Biochemist: The target is a sigma factor-like helix-turn-helix DNA-binding protein from Microbacterium sp. kSW2-24.

Target sequence: MDAAVVVEVPAGHDEALLRKLVEAAAGGDQEAIAQVYDLTCVPVLRLIRDVVDDPTVSDDALQATYLEIWRRAHEGASTRGSVIGWISEIAYAESVGRRAPGAWRPLPDEQRRCLALAHYFGLSQVEIASVTGTTLAIVRALTRAALTNIRGESGPERIADLAS

Starting minibinder: MSLEEKALDALDEIFHEANKYLAKHGSLSKKFFEALIKKIDELKEYIEENVEDNEELIEYVDDIKYLYTETYKKAQ

Structural biologist: Nothing here is measured in a lab; the structures and each mutant's effect are computed predictions.

Biochemist: What does E56->K/D62->P/K74->F do, in the binder's third helix?

Structural biologist: Predicted binding is weaker. E56 forms a salt bridge with target R144, which a positive lysine cannot keep, and proline may strain the helix. Position 74 has no steady target contact as either residue.

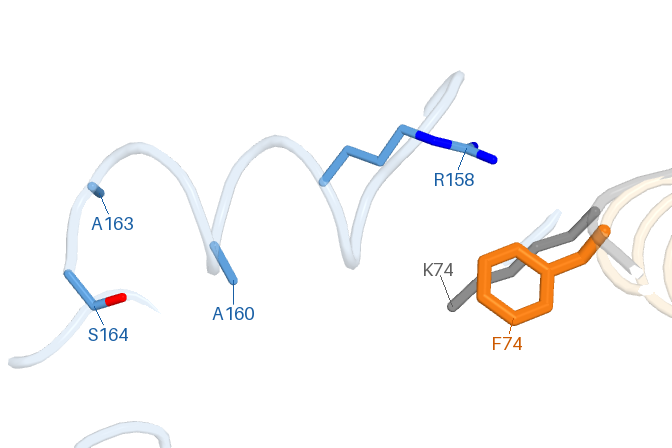
The binder's K74->F near target R158, A160 and A163, with the old side chain gray, the new one orange and target residues blue. These views use one predicted model apiece and draw its polar contacts as dashes; the discussion ignores those that don't recur across predictions.

Biochemist: And N19->V in helix 1 with Y60->W in helix 3?

Structural biologist: This is expected to be a much weaker binder. Valine still lies against target A118 and H119 but cannot make the asparagine's hydrogen bond to H119. The bulkier tryptophan trades target L147 for R140, and the binder shifts. Either change could be responsible.

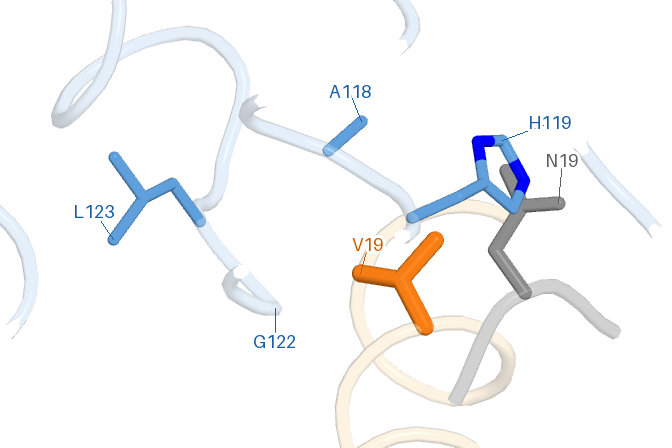
N19->V with target A118, H119, G122 and L123.

Biochemist: What about N19->F/D63->P?

Structural biologist: Predicted binding is far weaker, and the binder cannot be placed reliably. Phenylalanine cannot supply the hydrogen bond to target H119. Proline, in helix 3, removes the carboxylate that bonds to target T148 and R151, and may distort the backbone.

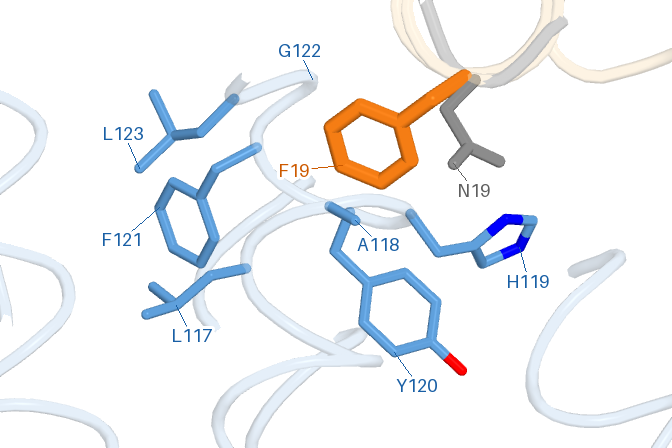
N19->F, laid onto the earlier pose, with target A118, H119 and Y120.

Biochemist: How does L22->N/D63->N fare?

Structural biologist: Predicted binding is about the same, so the starting design remains the running best. N63 replaces the salt bridge to target R151 with a hydrogen bond and still bonds to T148, suggesting that charge is optional here. Position 22, in helix 1, only grazes the target either way.

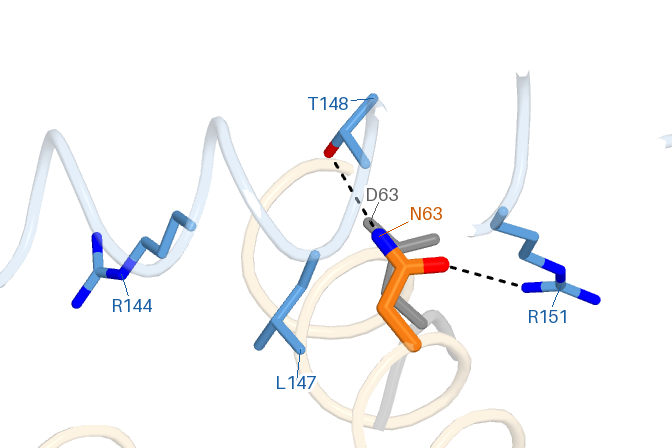
D63->N with target L147, T148 and R151.

Biochemist: What happens with L22->F/Y68->F?

Structural biologist: Predicted binding is stronger, and this mutant becomes the running best. F22 rests against target R46, H119 and Y120. In helix 3, F68 reaches H119, where the tyrosine had no steady contact. Extra packing around that histidine probably helps, though neither substitution can be credited alone.

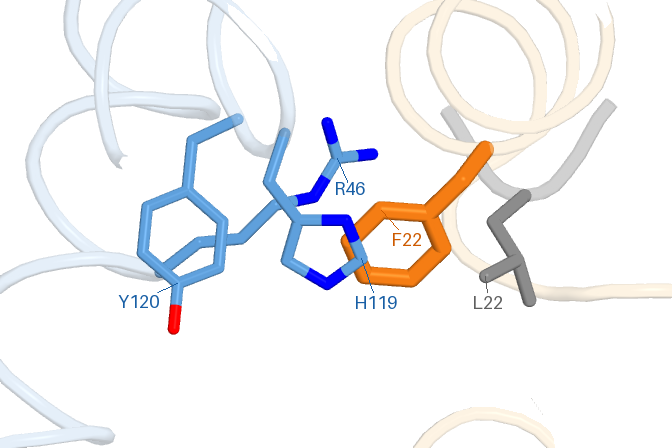
L22->F with target R46, H119 and Y120.

Biochemist: From there, F15->L/E17->D/L67->M?

Structural biologist: Predicted binding is essentially unchanged, and the running best stays. In helix 1, position 15 trades target A118, T143 and L147 for Q125, while 17 makes no steady contact. In helix 3, M67 keeps target L147 but loses H119. A regained salt bridge from binder E5 to target R140 may compensate.

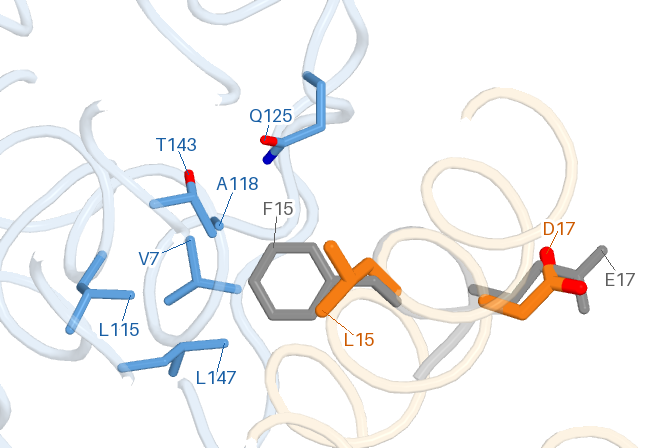
F15->L and E17->D with target A118, Q125, T143 and L147.

Biochemist: And F15->H/K20->N/K74->E?

Structural biologist: The mutant is expected to be a far weaker binder, with no trustworthy placement. Histidine brings polarity to the largely nonpolar patch at target A118 and L147. In the running best, K74 pairs with target D50, which glutamate would repel. K20, in helix 1, has little contact to lose.

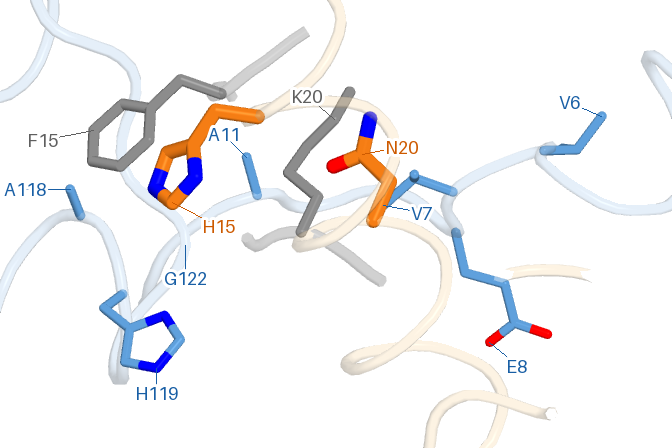
F15->H and K20->N, laid onto the earlier pose, with target V7, A118, H119 and G122.

Biochemist: What does F22->L/E34->K/L67->F give?

Structural biologist: Stronger predicted binding, making this the running best. L67 touches target H119 and L147; the larger F67 also reaches I150 and L162, plausibly filling a hydrophobic hollow. The restored L22 keeps only target R46, and position 34, in helix 2, stays clear of the target.

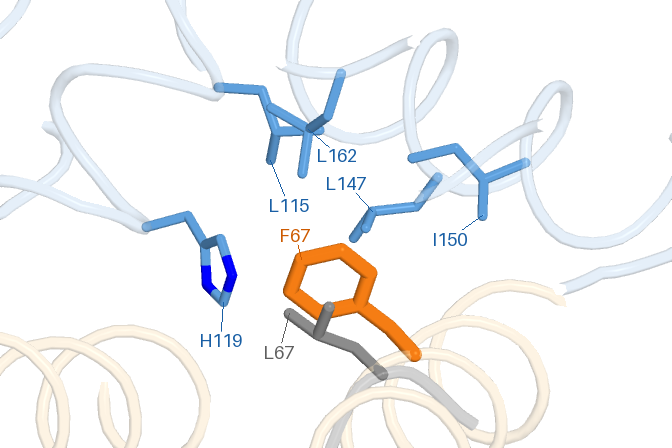
L67->F with target H119, L147, I150 and L162.

Biochemist: How about G26->R/F67->L?

Structural biologist: Predicted binding is much weaker. Leucine gives up the ring's contacts and settles on target I159 instead. Meanwhile R26, in the loop after helix 1, brings a positive charge close to target R46. Lost packing and repulsion may both contribute.

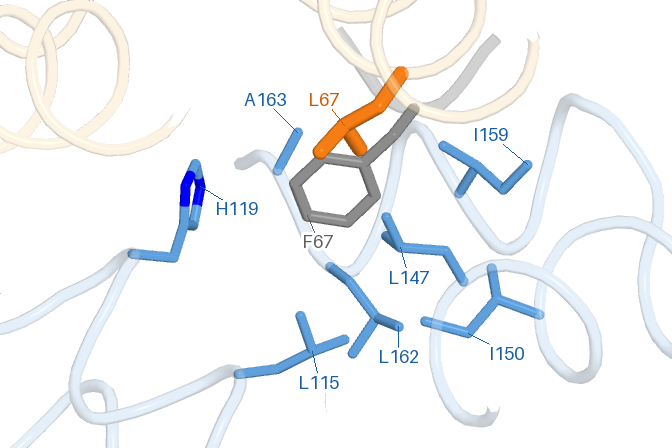
F67->L with target H119, L147, I150, I159 and L162.

Biochemist: And A7->Q in helix 1 with F32->Y in helix 2?

Structural biologist: There is no real change in predicted binding, and neither is kept. Both positions lack steady target contact before and after, although binder L22 and A23 lose their packing on the target.

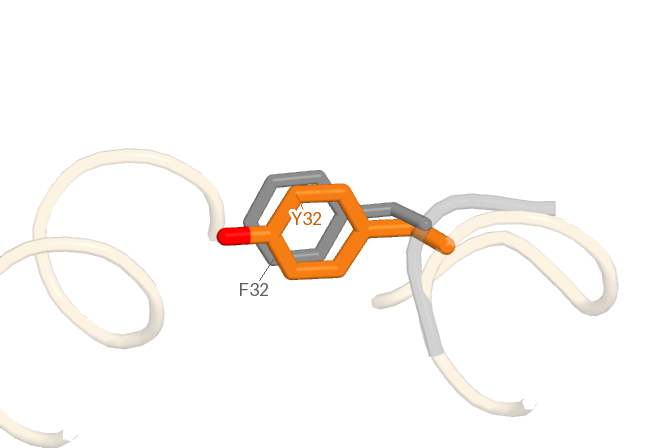
F32->Y, with no target residue close enough to draw.

Biochemist: What comes of Y60->Q/Y66->Q, both in helix 3?

Structural biologist: It is expected to be a weaker binder. Q60 keeps target R144 but loses L147. Q66 hydrogen-bonds to target R151 and touches I159, but leaves I150 and G155. The new polar contact apparently cannot replace the surface that two rings cover.

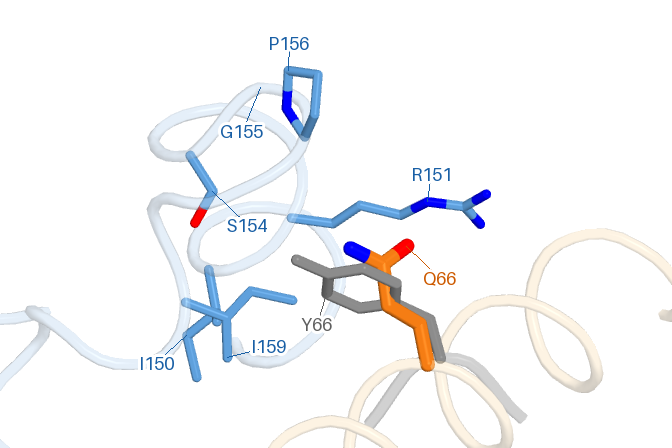
Y66->Q with target I150, R151, G155 and I159.

Biochemist: And L22->W/E56->D?

Structural biologist: Predicted binding is weaker. Tryptophan adds target H119 and Y120, much as phenylalanine does, while binder A23 loses target F121. Position 56 goes from brushing target R144 to a backbone hydrogen bond with it. These contacts don't clearly explain the decline.

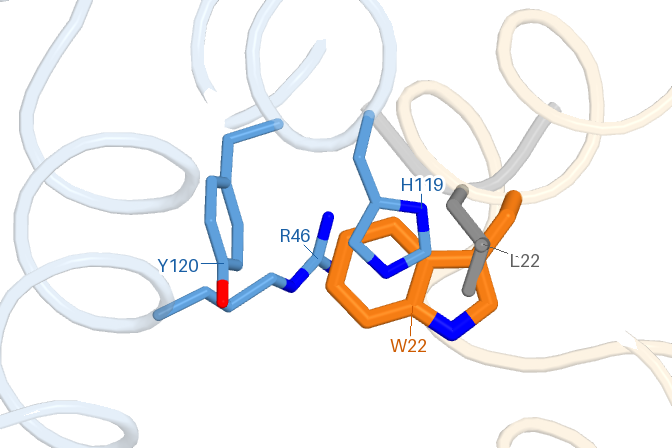
L22->W with target R46, H119 and Y120.

Biochemist: What about F15->G/N19->W/F67->K?

Structural biologist: Predicted binding is far weaker, and the binder's position is uncertain. Glycine removes the ring lying on target L115, T143 and L147. Tryptophan replaces the small polar partner of target H119, and lysine puts charge in a hydrophobic site. Any of these could be costly.

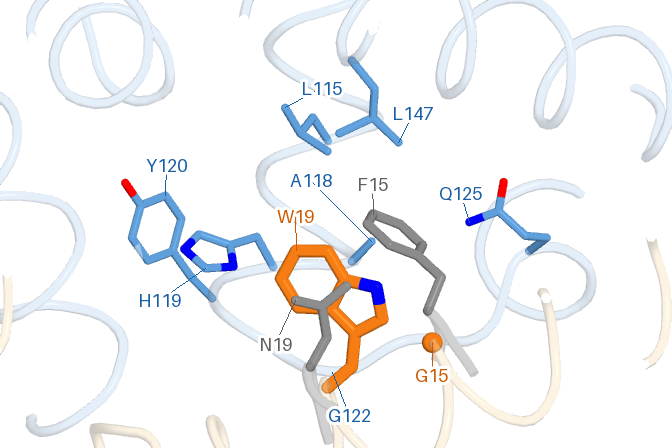
N19->W and F15->G, laid onto the earlier pose, with target L115, A118, H119 and L147.

Biochemist: How does L8->G/L22->V do, in helix 1?

Structural biologist: This mutant is expected to be a weaker binder. Glycine loses the leucine's packing against target R140 and may loosen the helix. The shorter V22 touches target H119 instead of R46.

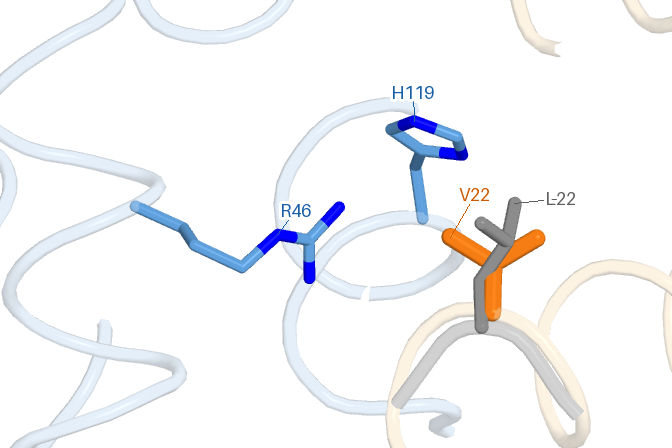
L22->V with target R46 and H119.

Biochemist: And E56->V/F67->R?

Structural biologist: Predicted binding is much weaker, and the binder sits differently altogether. R67 abandons the ring's site and only skims target T56 and D59, probably because charge is hard to bury among nonpolar side chains. V56 loses a marginal contact with target R144.

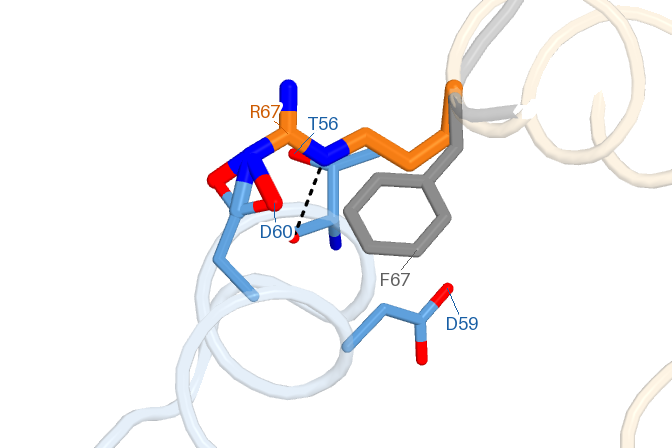
F67->R, with the old binder laid onto the new pose, near target T56, D59 and D60.

Biochemist: What does D12->N/L22->A do?

Structural biologist: It makes predicted binding far weaker. In helix 1, neutral N12 gives up the salt bridge to target R140 and hydrogen-bonds to Q125. Alanine loses the packing on target R46. The binder shifts, and its K74 parts from target D50.

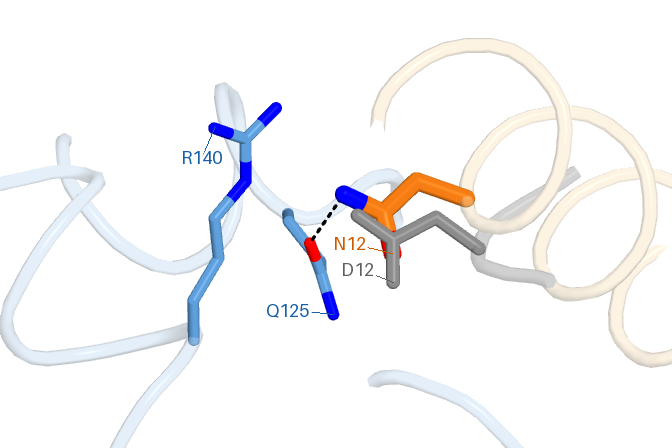
D12->N with target Q125 and R140.

Biochemist: And A18->G/L22->A/S29->T?

Structural biologist: Predicted binding is weaker. A22 trades packing on target R46 for a backbone hydrogen bond, and binder H16 loses its bond to target G122. Neither 18 in helix 1 nor 29 in the loop contacts the target steadily, though glycine may destabilize the helix. The previous mutant shares L22->A and falls further, hinting that D12's charge matters.

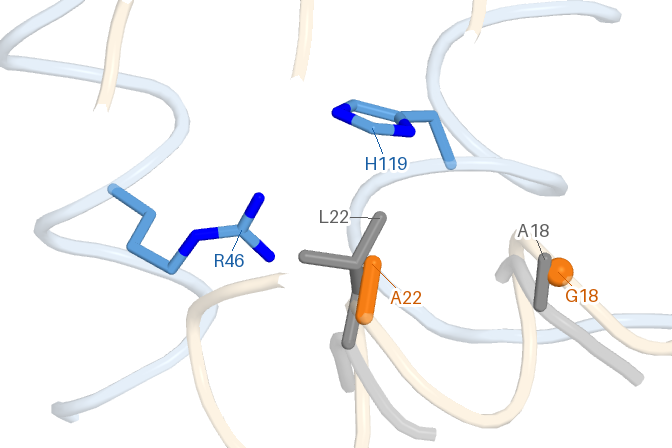
L22->A and A18->G with target R46 and H119.

Biochemist: Which design is best overall?

Structural biologist: The one carrying E34->K/L67->F/Y68->F relative to the start. It is expected to be a much stronger binder, and its interface is predicted with confidence.

Final sequence: MSLEEKALDALDEIFHEANKYLAKHGSLSKKFFKALIKKIDELKEYIEENVEDNEELIEYVDDIKYFFTETYKKAQ

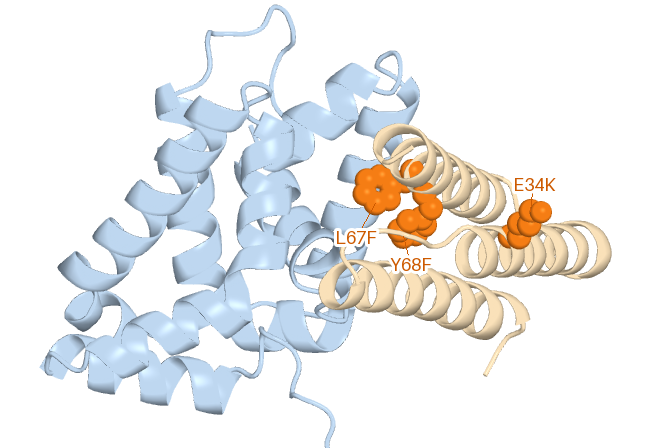
The final complex, with the target pale blue, the binder pale orange and side chains that differ from the start as orange spheres.

Biochemist: So what does this target want from a binder?

Structural biologist: The predictions favor hydrophobic side chains on helices 1 and 3, gathered around target L147. Phenylalanine suits binder position 67, spanning target H119, L147, I150 and L162. Position 15 takes phenylalanine, with leucine apparently tolerated, and tyrosines suit 60 and 66. Leucine or phenylalanine at 22 covers target R46.

Around that core, they favor matched polar partners: binder N19 for target H119, H16 for the G122 backbone, D9 and D12 for R140, K74 for D50, and aspartate or asparagine at 63 for T148 and R151.

They disfavor charge at 67, histidine or glycine at 15, nonpolar replacements at 19, a positive residue near target R46, and proline or glycine within the helices. Every mutant combines substitutions, so each of these preferences remains an inference.